Substitutions in a minibinder against a CopG domain protein

The target was the ribbon-helix-helix protein CopG domain-containing protein from Acidobacteriota.

Target sequence: MVRIQLDLPDEQVKELDVLMEKTGLTTRKDLFNNALTLFQWAVKAKEAERIIASVDEEGKTAKELVMPALENIRVPTVVTAGRNKGKR

Starting binder sequence: MKIEIEVKGKKKEKFKEYLKKNKRRKAFLVTMTKEDAEDLRAGNLKSFEAILDVIDKNGEIIEFPLTFKLQ

The predicted pose of the binder on its target:
């Protein structure tokens, strides 16, 4: 087991406490695990060359989530490096 | 109805249950191909496919492959 320690500004800690209250999460460990689950999901989507989008009920737009850390992800393309992306 | 959403196969009933629990939803958070997203933004698509992932309390993912049919 490895202990992880974070030094955060007091104001940011207050924001974490607000998030815990809104979500019903009772420990900072649970908050971290939920946040990590969401981020891991996003990483897998980017590794699969997909974007993350909000599609409204009217279908008029896909609003893309863009985060620098997610855009740094390198796609493993060894076998498919020459594959044509025109297929839909 | 402005958009028609179809789910394939065995997950149709689970998707209906999800919709009942989330009646106030105004948007779907999905993943889709970059090409389809670009075409949708340009107004070039009458339908597109996207994956809705629902994450349960245990962190398990239920995938709903959806087809969105636009007016």
């Amino acid at each position: 087991m490895v202990r992880i320690q974070l030094d955060l500004p007091d104001e940011q800690v207050k924001e974490l406490d607000v998030l815990m209250e809104k979500t019903g999460l009772t420990t900072r460990k649970d908050l971290f695990n939920n946040a990590l689950t969401l981020f891991q999901w996003a990483v897998k989507a980017k590794e699969a060359e997909r974007i993350i989008a909000s599609v409204d009920e009217e279908g008029k737009t896909a609003k893309e989530l863009v985060m620098p850390a997610l855009e740094n992800i390198r796609v493993p393309t060894v076998v498919t490096a020459g594959r044509n992306k025109g297929k839909r | 109805m402005k958009i028609e959403i179809e789910v394939k196969g065995k997950k149709k009933e689970k998707f209906k249950e999800y919709l009942k629990k989330n009646k106030r939803r105004k948007a779907f958070l999905v993943t889709m191909t970059k090409e389809d997203a670009e075409d949708l933004r340009a107004g070039n698509l009458k339908s597109f496919e996207a994956i809705l992932d629902v994450i349960d309390k245990n962190g398990e993912i239920i995938e709903f492959p959806l087809t969105f049919k636009l007016q």

All structures and changes in binding described here were predicted by a computational model, and none was measured.

The first candidate combined M32L and E49D, and its predicted affinity was about the same as the starting design's. Binder strand residue 32 kept its backbone hydrogen bond with target Ile51, but leucine lost methionine's packing there. The shorter Asp49 gained a salt bridge to target Arg88, while binder Leu29 lost its packing against target Ile52. These changes may have cancelled out, and the starting design remained the baseline.

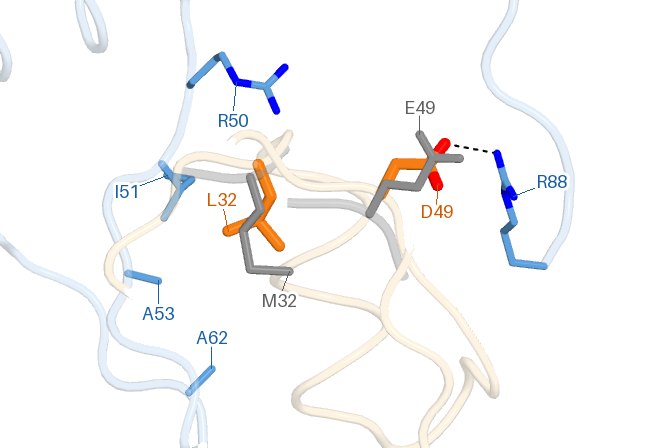
M32L and E49D, with old side chains in gray, new ones in orange, and target residues including Arg50, Ile51 and Arg88 in blue. Throughout, dashed lines are the polar contacts of just the one model drawn; the text counts only contacts that most of the models share.

With M32I and T33A, predicted affinity was higher. Binder Ile32 kept both the backbone bond and the packing with target Ile51, and isoleucine's branched side chain generally suits a strand. Ala33 only grazed the target, but neighboring Lys34 traded packing against target Ile51 for a backbone hydrogen bond with target Glu49. This may have extended the pairing between the chains, though neither substitution was tested alone. Both entered the baseline.

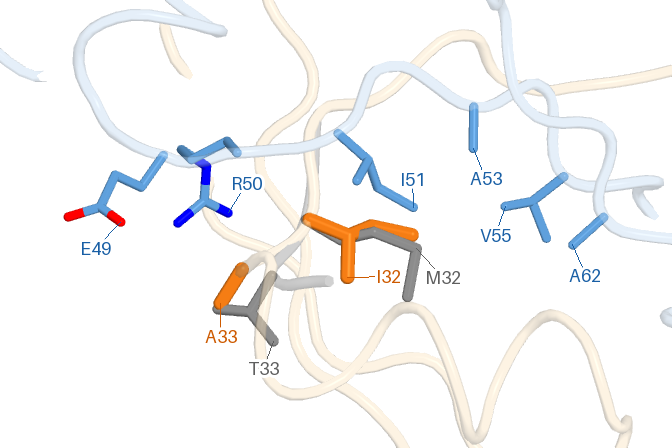
M32I and T33A beside target Glu49, Arg50 and Ile51.

I3L, K26R and L40F left predicted affinity essentially unchanged. In the binder's first strand, Ile3 had rested against target Glu57, Glu58 and Gly59, whereas leucine held only Gly59. Loop residue 26 kept its backbone bond to target Glu57. Helix residue 40 lost contact with target Ala62, while binder Lys34 regained target Ile51. The baseline stood.

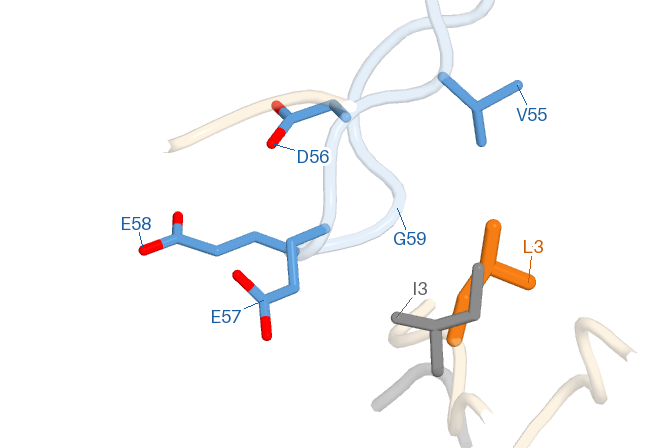
I3L near target Glu57, Glu58 and Gly59.

V30M, I32Q and A33K were expected to hurt binding severely. No reliable bound arrangement emerged, so there were no new contacts to inspect. In the baseline, binder Val30 and Ile32 made backbone hydrogen bonds with target Ala53 and Ile51. Replacing these strand-favoring residues may have disturbed the pairing, and the candidate was dropped.

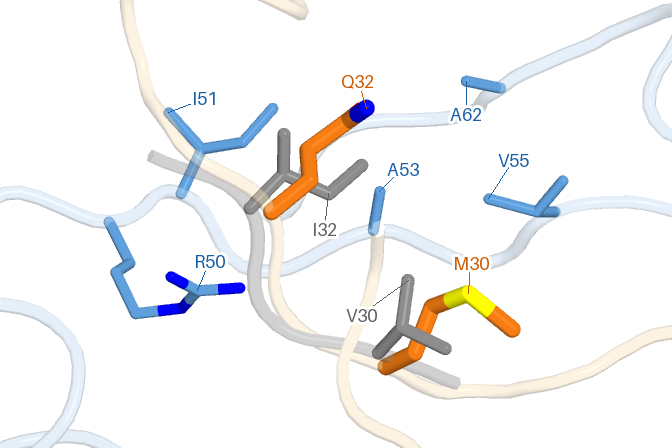
V30M and I32Q with target Ile51, Ala53 and Val55.

Predicted affinity was much lower with L29V and F48R, which were also discarded. Binder Leu29, in the second strand, had lain against target Trp41, but the shorter valine scarcely reached it. Binder Phe48, in the third strand, had covered target Val55, whereas the charged arginine found no stable partner. Either loss of hydrophobic contact could have been costly.

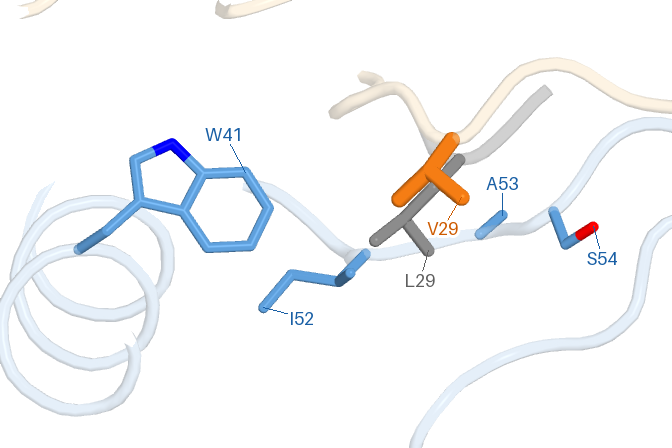
L29V beside target Trp41 and Ile52.

The candidate carrying F28M, L29G and I32T had far lower predicted affinity. It could not be placed on the target with confidence and was set aside. The replaced binder side chains had contacted target Glu57, Trp41 and Ile51, respectively. Glycine removes a side chain and loosens the backbone, so both packing and strand stability may have suffered.

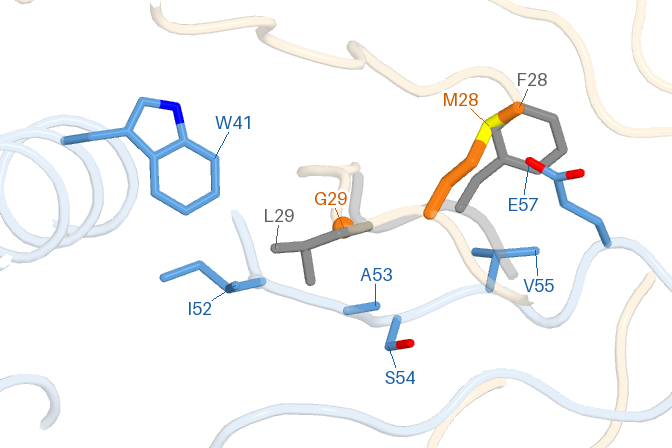
F28M and L29G near target Trp41, Val55 and Glu57.

F28V, T31L and A33W lowered predicted affinity sharply, and the baseline was retained. The model found no dependable binding position. Binder Thr31 had nestled against target Trp41 and Arg50 and hydrogen-bonded to the arginine, a mixed role that leucine, lacking a hydroxyl, could not fully reproduce. The smaller Val28 or bulky Trp33 in the same strand may also have contributed.

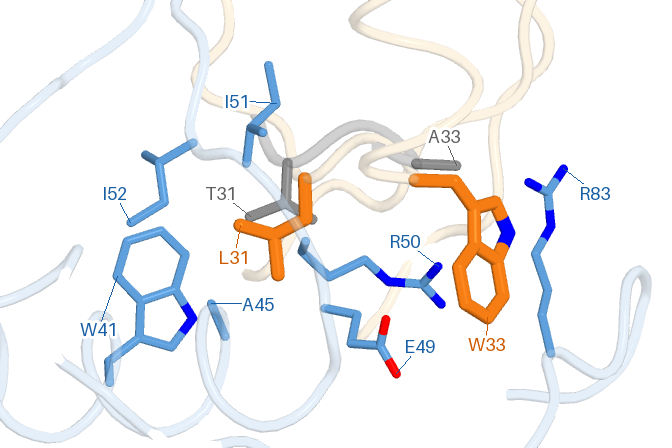
T31L and A33W with target Trp41, Glu49 and Arg50.

Pairing I3L with I5P made no appreciable difference to predicted affinity. Binder Leu3 again kept target Gly59 while giving up packing against Glu57 and Glu58. Position 5, in the same binder strand, had no lasting target contact as either isoleucine or proline. The baseline did not change.

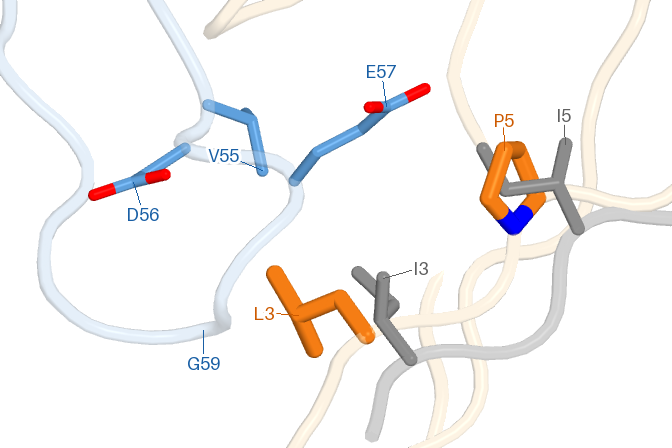
I3L and I5P near target Glu57 and Gly59, with the old binder laid onto the new pose.

Together, I3H, A27H and F68M were expected to hurt. Binder His3 formed hydrogen bonds with the backbone of target Glu58 and Gly59, His27 settled against target Val55 and Asp56, and Met68 preserved contact with target Val55. However, binder Leu40 and Phe48 lost their packing against target Ala62 and Val55, respectively. Those losses may have outweighed the new bonds, and the candidate was not kept.

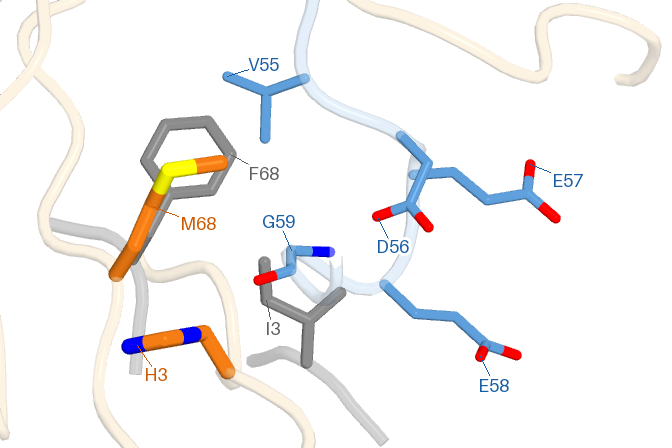
I3H and F68M with target Val55, Glu58 and Gly59.

M1G, I3L and I5P raised predicted affinity and were all carried forward. The binder's terminal methionine had brushed target Glu58 and Lys60, whereas glycine made no persistent contact. Binder Leu3 now only skimmed target Asp56 and Glu57, Pro5 stayed off the interface, and binder Ile55 gained packing against target Thr37. Since I3L and I5P together had been neutral, M1G made the difference in this background. Its local contacts did not explain why, although a shift in how the binder sat was possible.

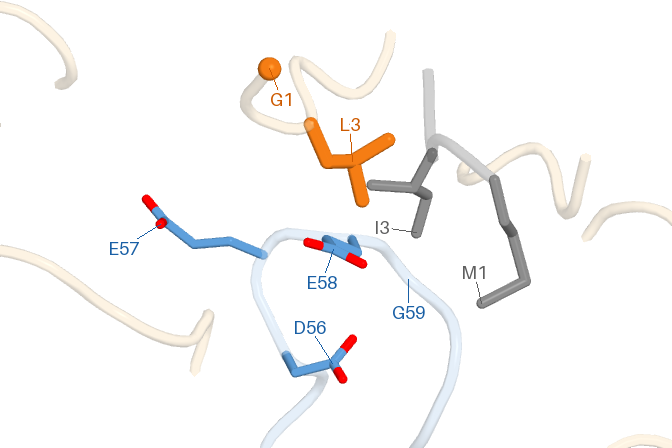
I3L and M1G near target Asp56, Glu57 and Glu58, with the old binder laid onto the new pose.

Against this baseline, A27G, I32M and L70I gave lower predicted affinity and were rejected. Binder Met32 retained the contacts with target Ile51, and strand positions 27 and 70 stayed marginal. Binder Leu3 and Lys34 gained packing, but Phe68 came away from target Val55. That loss, or a more flexible second strand, could have accounted for the decline.

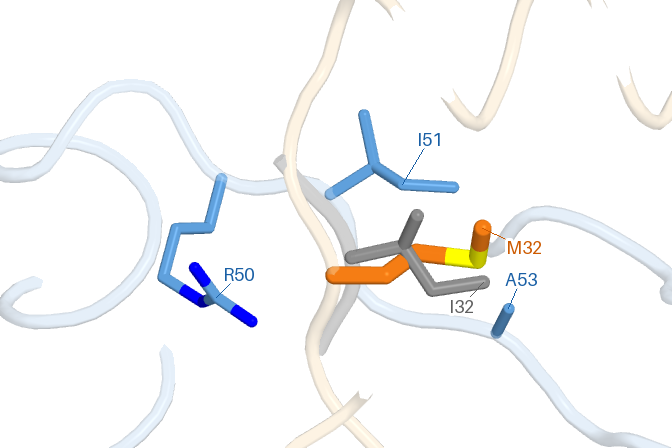
I32M beside target Arg50, Ile51 and Ala53.

For V30M with T31F, predicted affinity was far lower. The complex was too uncertain to interpret, and the baseline stood. Binder Val30 had paired with target Ala53, and Thr31 had fitted against target Trp41 and Arg50. Larger side chains and the missing hydroxyl plausibly disrupted this stretch, but the two substitutions were not separated.

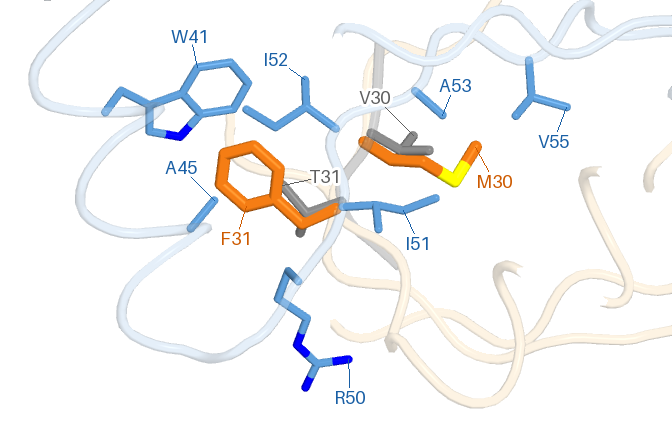
T31F and V30M with target Trp41, Arg50 and Ala53.

K2R and K34Y were expected neither to help nor to hurt. Binder position 2 remained at the fringe, near target Glu57. In the binder's second helix, Tyr34 preserved lysine's backbone bond and packing with target Glu49 and also spread over Arg50 and Ile51. The broader contact brought no evident benefit, so neither substitution was adopted.

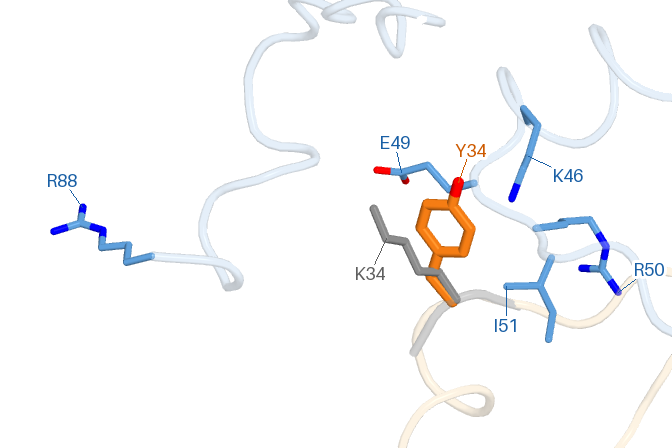
K34Y beside target Glu49, Arg50 and Ile51.

Predicted affinity fell with K26S and D53P. Binder Ser26 kept the backbone bond to target Glu57. In the third strand, Pro53 still touched target Trp41 but lost aspartate's hydrogen bond to it, and proline may also have distorted the strand. Binder Phe68 lost target Val55 as well. New packing, including binder Ile61 against target Thr37 and Trp41, apparently did not compensate, and the baseline stayed.

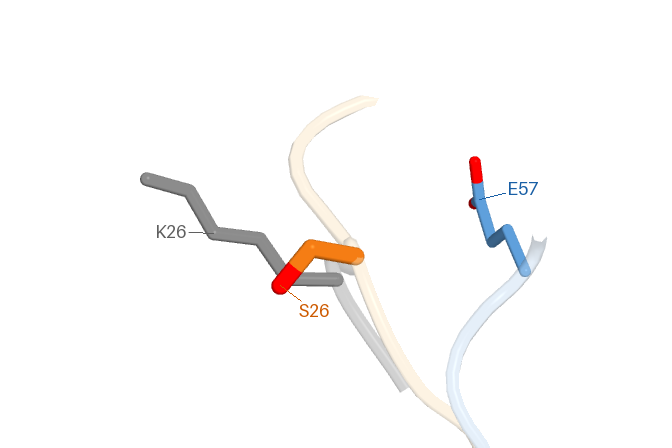
K26S beside target Glu57.

L3P and A33T were expected to hurt binding and were not retained. Binder Pro3 gained contact with target Glu58, and the restored Thr33 only grazed target Arg50. On either side of Thr33, binder Ile32 lost its packing against target Ile51 and Lys34 lost its backbone bond to target Glu49. This suggested that position 33 mattered through its neighbors.

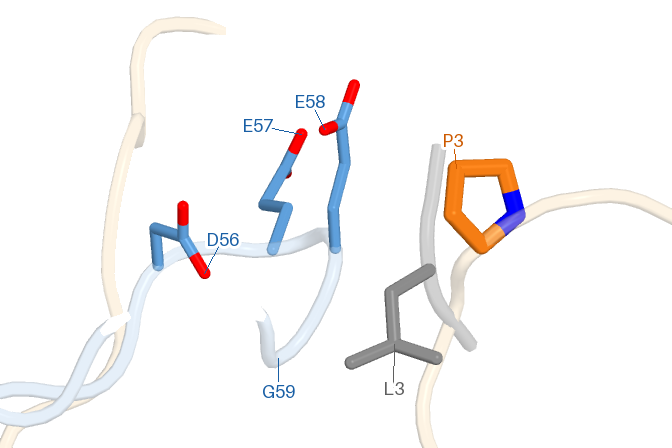
L3P near target Glu57, Glu58 and Gly59.

N22T and R25P were expected to help, and both joined the baseline. Position 22, in the binder's first helix, had no consistent target contact before or after. In the following loop, Pro25 gave up arginine's packing and salt bridge with target Glu57, but binder Arg24 took over the bridge. Proline may have stiffened the loop in a shape that presented Arg24 well, although an effect of N22T could not be excluded.

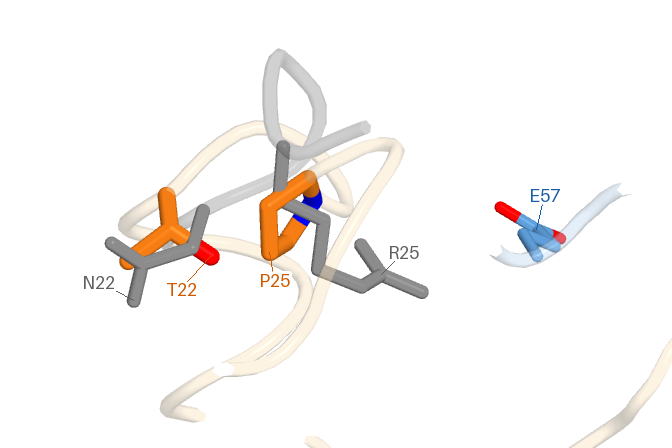
R25P and N22T with target Glu57.

F28V, V30Y and I55T produced a large drop in predicted affinity. Binder positions 28 and 30 kept their backbone bonds, and Tyr30 added packing against target Val55 and a hydrogen bond to target Glu57. Binder Leu29 and Thr31 gained contacts too. However, the smaller, more polar Thr55 lost isoleucine's hold on target Thr37 and Trp41. That loss was a plausible but unisolated cause, and the candidate was discarded.

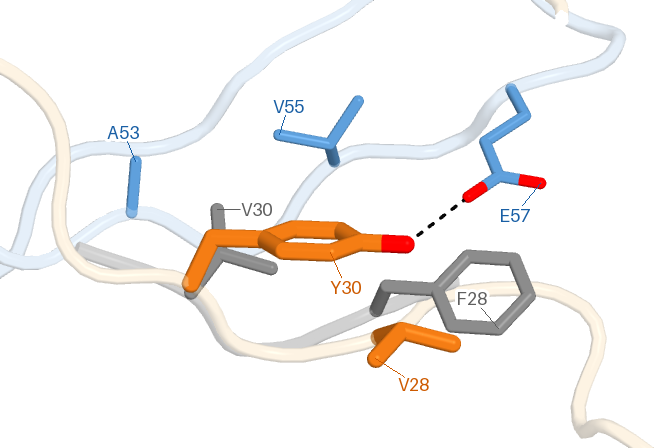
V30Y and F28V beside target Ala53, Val55 and Glu57.

With K2E, A33T and F68I, predicted affinity was much lower, leaving the baseline in place. Binder Lys2 had leaned on target Glu58; glutamate lost that contact and brought a negative charge near an acidic loop. In the fourth strand, Ile68 lost phenylalanine's contact with target Val55. As in the earlier candidate with A33T, binder Ile32 lost its packing against target Ile51 and Lys34 its backbone bond to target Glu49. Any of these changes could have contributed.

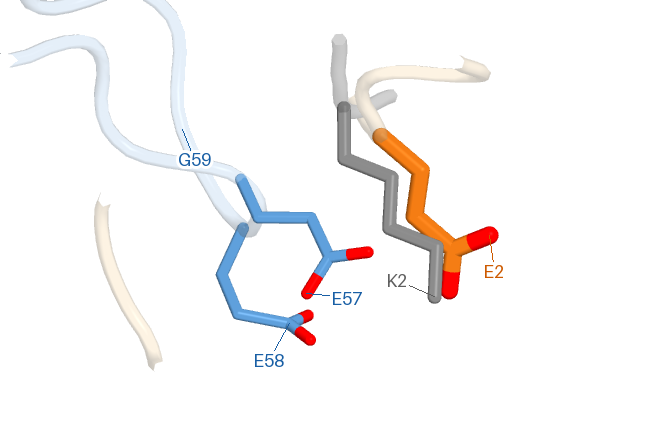
K2E near target Glu57, Glu58 and Gly59.

The best design overall carried M1G, I3L, I5P, N22T, R25P, M32I and T33A. Its predicted affinity was far higher than the starting design's, and its interface was modelled with confidence.

Final binder sequence: GKLEPEVKGKKKEKFKEYLKKTKRPKAFLVTIAKEDAEDLRAGNLKSFEAILDVIDKNGEIIEFPLTFKLQ

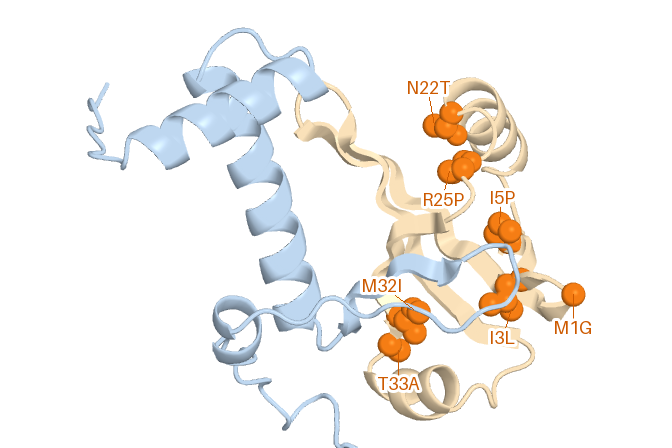
The final complex, with the target in pale blue, the binder in pale orange, and side chains that differ from the start as orange spheres.

The predictions favored a binder that paired a strand with the target's own. Binder Lys26, Phe28, Val30, Ile32 and Lys34 made backbone hydrogen bonds with target Glu57, Val55, Ala53, Ile51 and Glu49, respectively. The preferred pattern had branched hydrophobic residues at binder positions 30 and 32, a small hydrogen-bonding threonine at 31 facing target Arg50, and alanine at 33. Every candidate with a larger residue at 30 or 31 had much lower predicted affinity, though each carried more than one substitution.

Around that strand, the predictions favored covering target Trp41 with hydrophobic binder Leu29 and Ile55, plus a hydrogen bond from Asp53, and covering target Val55 with aromatic binder Phe48 and Phe68. Positive side chains, binder Arg24 and Arg41, complemented target Glu57 and Glu64. Binder positions 3, 5, 26 and 34 tolerated some variation. The predictions argued against combinations that put glycine in the pairing strand, placed smaller or more polar residues at the hydrophobic contacts, or gained new contacts at the expense of those with target Trp41, Ile51 and Val55.